User: The target is sulfiredoxin from Protostomia.

Target sequence: MSSSHTNNACSSSQSQSIHSASIDEIHNIPMKDINRPLPSVLDENKVQSLIETIQTMESDRIPPIDVLWYEAPNSGNNYFFAMGGCHRWEAHKRLNSDTIRAKLVRTTLNDLKIYFGSSLPNLK

Starting minibinder: GREEALAILRALSPEDQAETLRKVAEFLAERGITGEFSEADYILMLIIIADNFEDAYAKAWQKYNQ

Backbone model:
Amino acid sequence: MSSSHTNNACSSSQSQSIHSASIDEIHNIPMKDINRPLPSVLDENKVQSLIETIQTMESDRIPPIDVLWYEAPNSGNNYFFAMGGCHRWEAHKRLNSDTIRAKLVRTTLNDLKIYFGSSLPNLK
Amino acid sequence: GREEALAILRALSPEDQAETLRKVAEFLAERGITGEFSEADYILMLIIIADNFEDAYAKAWQKYNQ
């Protein structure tokens, strides 16, 4: 039993990419890896309602937050930004969650500058 | 992307649709952006819907992803 027959690399050469399919899938992303440069305005009732939903194991009913994914071309570094989803974020934060359900969306540096302006940190 | 954003927008009440579009336009205008929506602007639309109309967003999101 050897590994010589395990070569089943991506056989499709179509323009479709696994990134396109993966972007539409839900991921559990470590919260520590997500940057939120903009301030949040929280409604405490909404946060509490979400906490209760998470604790009753109805978390599948909570939509994933949208996370902007930027890969820096020079360094290859990956950066993740969340602009919205402040109530879902805060609920998970108060519950000391390690991860949050997220839908990754590819972005560009120009879009990040447009949305975050001076709040955007220097990205290597 | 665009298809998802428009589907979810159309699932909202007419009042919530109008308010969503106003908030998107306001956000972009604050940043000096004019013209037709880019792909990123449809993602902004989804974010705005989710933040302002959480219950309606969750219902529409569930229906879109069936």

All structures and effects on binding here are computed predictions, not measurements.

What does the binder mutation R31M do in the first round?

Advisor: Predicted affinity decreases. R31, in the binder's second helix, hydrogen-bonds to the target backbone at I114 and Y115. A methionine side chain cannot donate those bonds, which may be why the variant has no reliable placement on the target. The starting sequence remains the working design.

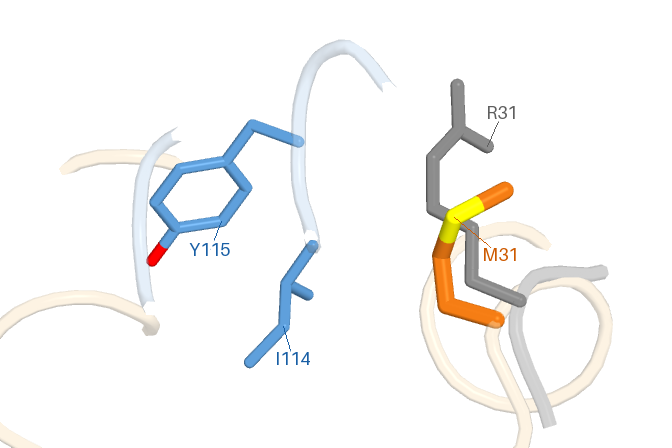
R31M beside target I114 and Y115, with the old side chain in gray, the new one in orange and target residues in blue. These views use one predicted model apiece and draw its polar contacts as dashes; the discussion ignores those that don't recur across predictions.

User: How about L46D/D51N?

Advisor: The pair lowers predicted affinity and is dropped. Both positions lie in binder helix 3, where L46 only grazes target D66, while D51 rests on target G84 and hydrogen-bonds to the backbone of G85. The variant's pose is too uncertain to read. An aspartate near D66 could be repelled, or asparagine could be a poorer backbone partner, but the effects cannot be separated.

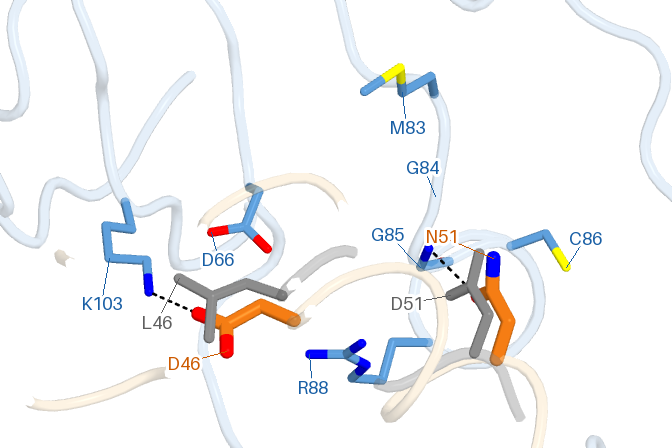
L46D/D51N with nearby target residues, including D66, G84 and G85.

User: What happens with L46G/I47S?

Advisor: Predicted affinity is essentially unchanged. Binder I47 sits against target D66 and M83, whereas serine just brushes D66 and G84, and binder G46 has no lasting partner. Elsewhere, binder E54 gains a salt bridge to target R88, while hydrogen bonds from binder R31 to target I114 and binder A40 to target Y115 disappear. Gains and losses may cancel, and the working design stays as it is.

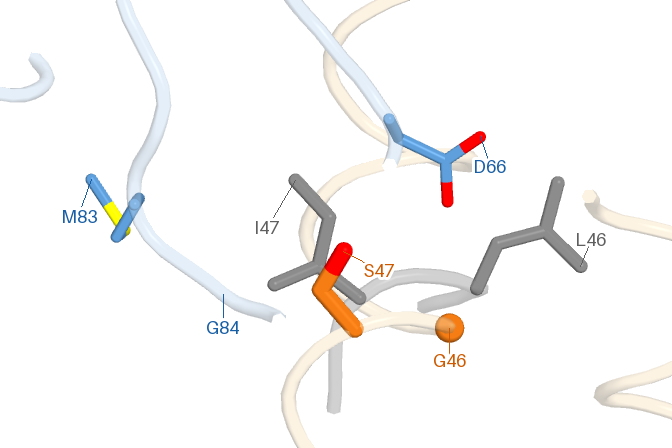
L46G/I47S near target D66, M83 and G84.

User: And A40I/Q62R?

Advisor: Predicted affinity increases, and both mutations enter the working design. In binder helix 3, I40 keeps alanine's contacts with target D111 and Y115 and also reaches L68, though its backbone hydrogen bond to Y115 is lost. In helix 4, binder Q62 hardly meets target R61, while arginine lies against it and bonds to its backbone, despite the like charges. Either the added hydrophobic contact or the new bond could be responsible.

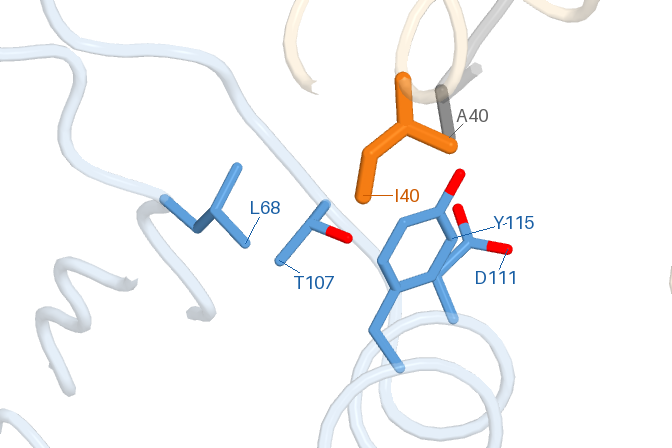
A40I among target L68, T107, D111 and Y115.

User: What does I43V/A58F do on that background?

Advisor: It raises predicted affinity, so both are carried forward. Binder A58, in helix 4, touches only target P63, but phenylalanine extends to L50 and R88 as well. In helix 3, the smaller V43 preserves isoleucine's contacts with target D66 and V105. A ring covering surface that alanine leaves bare is a plausible explanation, although neither mutation is tested alone.

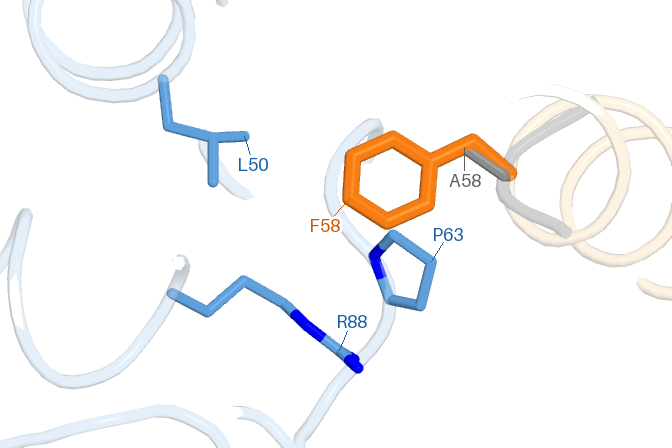
A58F with target L50, P63 and R88.

User: How does I47G fare?

Advisor: There is a large increase in predicted affinity, and G47 joins the working design. The isoleucine leans on target M83, whereas glycine scarcely reaches G84. New packing appears elsewhere: binder F27 on target L38, binder R31 on target Y115, and binder I40 on target L68, although R31 loses hold of target I114. Removing the side chain may let the binder settle more snugly. Serine gave no such gain, but it came with L46G and on an earlier background.

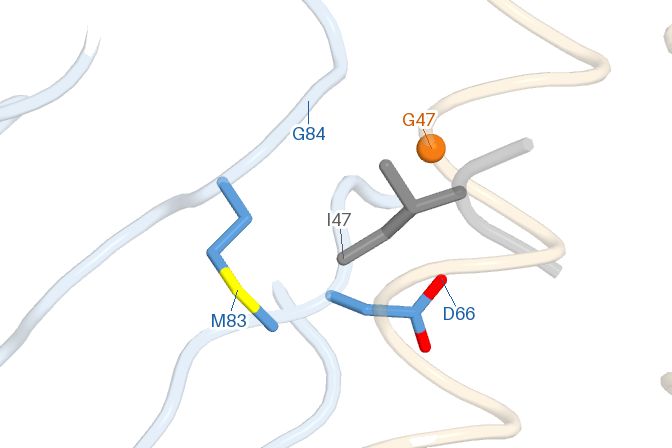
I47G facing target D66, M83 and G84.

User: What about L28M/E54Q?

Advisor: Predicted affinity holds about level, and neither is kept. Binder L28, in helix 2, only skims target Y115, and methionine finds no consistent contact. In helix 4, glutamine at 54 trades glutamate's contact with target H87 for K46 and L50, while binder D55 loses its salt bridge to target K46. This looks like an exchange of contacts of similar worth.

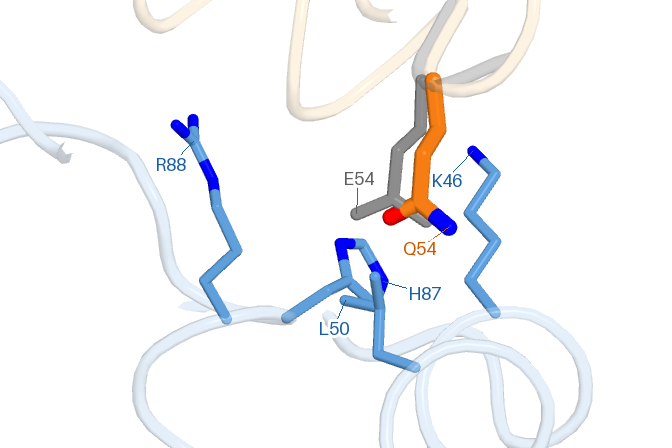
E54Q amid target K46, L50, H87 and R88.

User: What comes of E39D/I40M?

Advisor: Predicted affinity hardly moves. Either acid at binder position 39 is only in glancing contact with target V105. Binder M40 retains isoleucine's contacts with target L68, D111 and Y115, adding L112 and a backbone hydrogen bond to Y115. Those extras bring no evident benefit, suggesting that either hydrophobic side chain serves. The working design keeps E39 and I40.

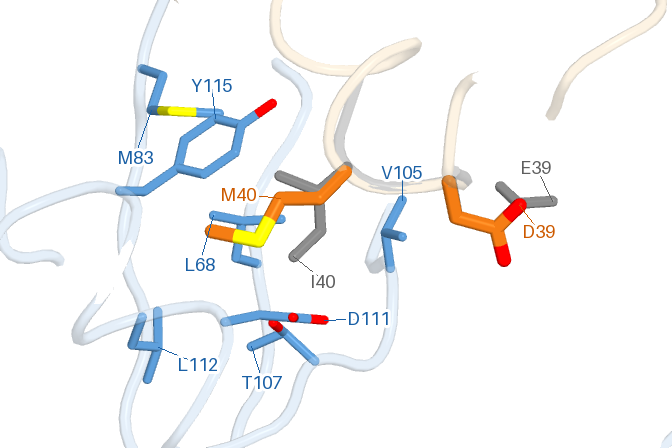
E39D/I40M with target residues including L68, V105, D111, L112 and Y115.

User: And the round with V43F/Y57L?

Advisor: Predicted affinity falls sharply, and the pair is set aside. In the working design, V43 nestles among target D66, L68, M83 and V105, and Y57, in helix 4, lies on target P63. The variant cannot be placed with confidence. Phenylalanine may crowd the valine's site, and leucine gives up the aromatic face that often suits proline, so either could contribute.

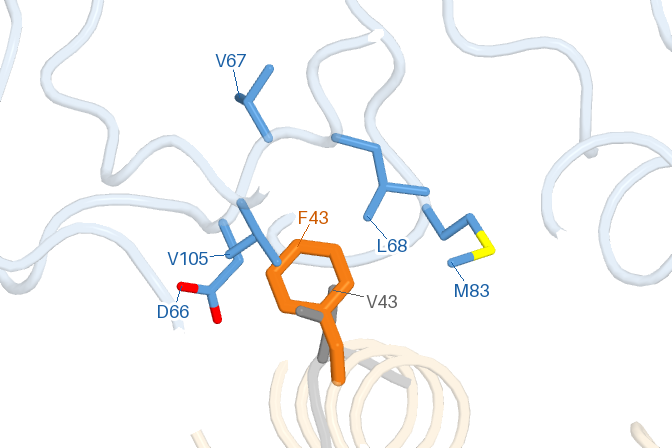
V43F surrounded by target D66, V67, L68, M83 and V105.

User: What does I33F do?

Advisor: It causes a large decrease in predicted affinity. From the loop between binder helices 2 and 3, I33 presses against target I114 and Y115, but phenylalanine makes no stable contact with the target. Binder R31, D41 and L44 pick up contacts on that patch, apparently without compensating. Shape seems to matter here beyond hydrophobicity, and I33 stays.

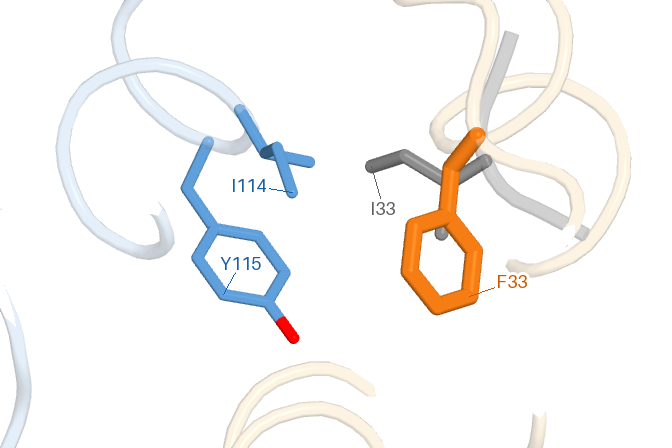
I33F next to target I114 and Y115.

User: How does F27Y/V43F turn out?

Advisor: Predicted affinity drops steeply, so neither is adopted. Binder F27, in helix 2, contacts target L38 and Y115. Tyrosine keeps the first but swaps packing against Y115 for a hydrogen bond to its backbone. Binder F43 touches only target D66, losing valine's contacts with L68, M83 and V105. Both variants containing F43 fare badly, which suggests a poor fit without clearing Y27.

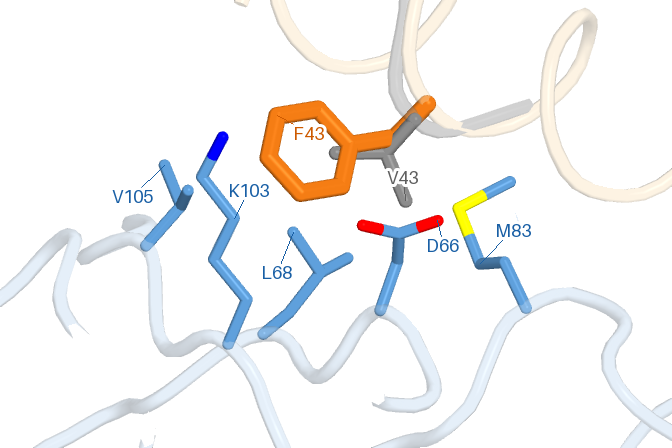
V43F with target D66, L68, M83, K103 and V105.

User: What is the effect of S38F?

Advisor: No real change in predicted affinity results. Binder S38, in the loop before helix 3, is at the edge of target Y115, and phenylalanine finds no settled partner. A hydrophobic ring presumably offers little without a surface to cover. The working design retains serine.

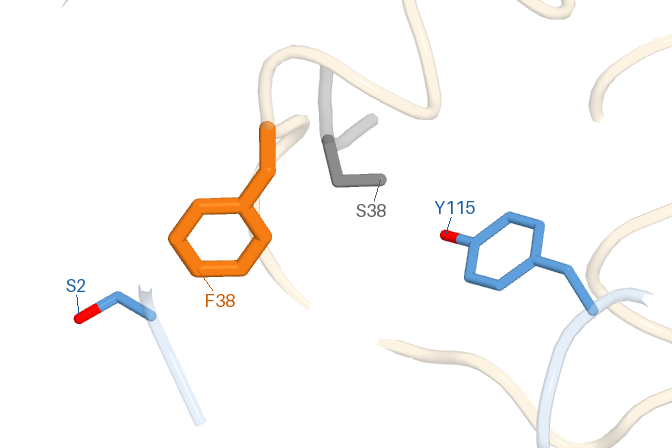
S38F shown with target S2 and Y115.

User: And D51S/W61Q?

Advisor: Predicted affinity decreases greatly, and both are discarded. In the working design, D51 fits against the target's G84 to C86 segment and hydrogen-bonds to the backbone of G85 and C86. Binder W61, in helix 4, covers target I62, P63 and P64. Serine may be too short for those bonds, and glutamine lacks tryptophan's broad ring. With no trustworthy pose and both changed together, the cause stays open.

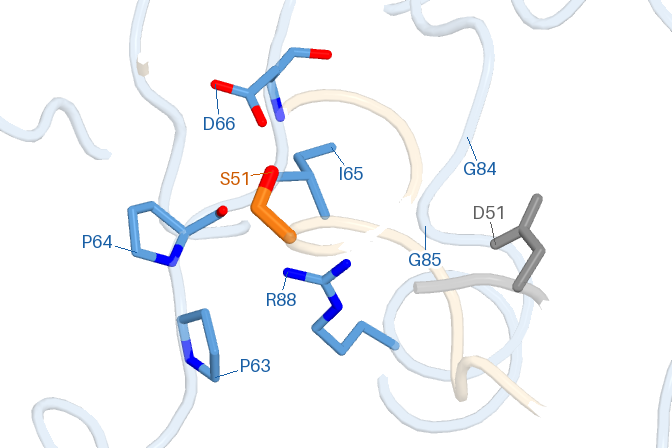
D51S, with the variant laid onto the earlier design's pose, near target residues including G84, G85 and R88.

User: What about E39G?

Advisor: Predicted affinity stays much the same. Like glutamate, glycine at this spot early in binder helix 3 makes only marginal contact with target V105, so the side chain appears to contribute little. The mutation is not carried forward.

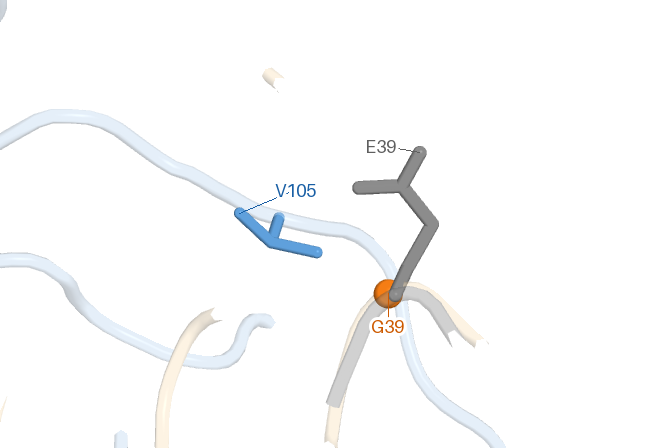
E39G beside target V105.

User: What happens with E4K/L44M?

Advisor: A large decrease in predicted affinity follows, leaving the working design unchanged. E4, in binder helix 1, forms a salt bridge with target K103, and lysine puts a positive charge there instead. Binder M44 contacts target M83 as leucine does, but neighboring V43 loses target L68 and M83. Charge repulsion is a likely contributor, though disturbed packing may matter too.

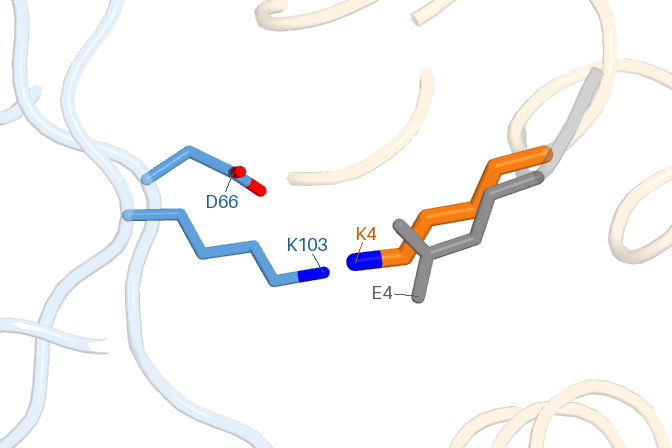
E4K near target D66 and K103.

User: How does V43L/D55S do?

Advisor: It strongly reduces predicted affinity and is not kept. Binder L43 holds on to target D66 and V105 but loses L68 and M83. In helix 4, serine at 55 has no regular contact to replace aspartate's salt bridge with target K46. Either a poorer fit or the missing charge pair could explain the decline.

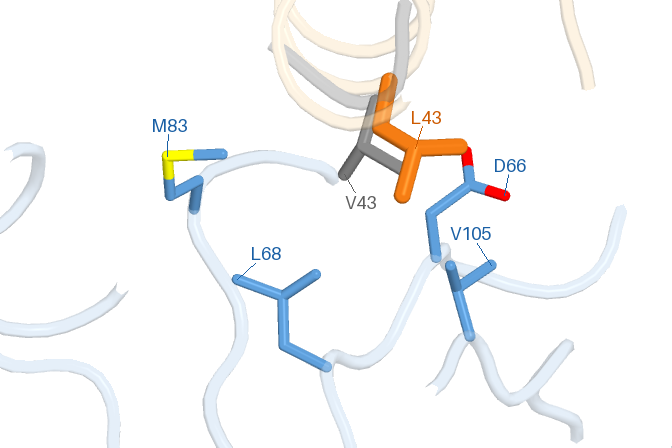
V43L among target D66, L68, M83 and V105.

User: And E39D by itself?

Advisor: Predicted affinity is about the same, so E39 stays. The shorter acid still only grazes target V105, consistent with a tolerant position. Binder E54 loses its contact with target H87 at no apparent cost.

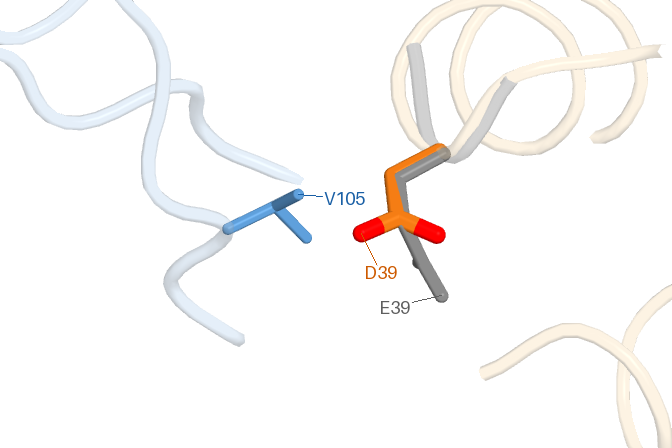
E39D beside target V105.

User: Which design is best overall, and what does this target want from a binder?

Advisor: The best is the working design carrying A40I/I43V/I47G/A58F/Q62R. Its predicted affinity is far higher than that of the starting sequence, and its interface is modelled with confidence.

Final sequence: GREEALAILRALSPEDQAETLRKVAEFLAERGITGEFSEIDYVLMLGIIADNFEDAYFKAWRKYNQ

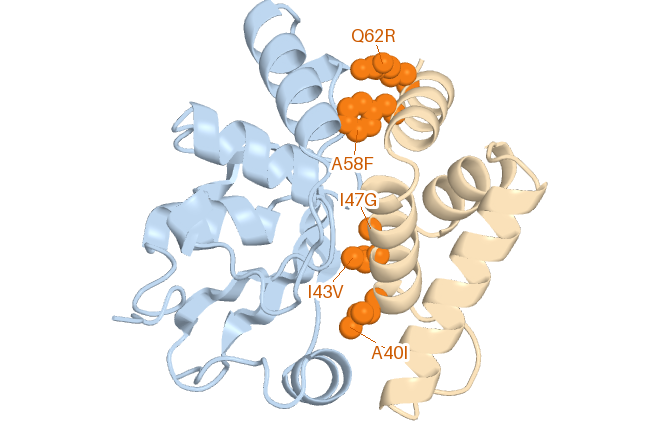
The whole final complex, with the target in pale blue, the binder in pale orange and side chains that differ from the start as orange spheres.

The predictions favor close hydrophobic packing in two regions. Around target Y115, binder F27, I33 and I40 supply the packing, with methionine also tolerated at 40, while nearby V43 and L44 meet target M83. Around target P63, they favor the aromatic rings of binder Y57, F58 and W61. Between these regions, glycine is preferred over isoleucine at binder position 47, the only gain traced to a single mutation.

The favored polar contacts are binder R31 and D41 bonding to target Y115, binder D51 to the target backbone at G85 and C86, and binder R62 to the backbone of target R61. Acids at binder positions 4 and 55 pair with target K103 and K46, respectively. Binder positions 38 and 39 seem to matter little.

The predictions argue directly against methionine at binder position 31 and phenylalanine at 33. Less certainly, because the mutations come in pairs, they also disfavor leucine or phenylalanine at 43, a positive charge at 4, and losing the aspartates at 51 and 55 or the rings at 57 and 61.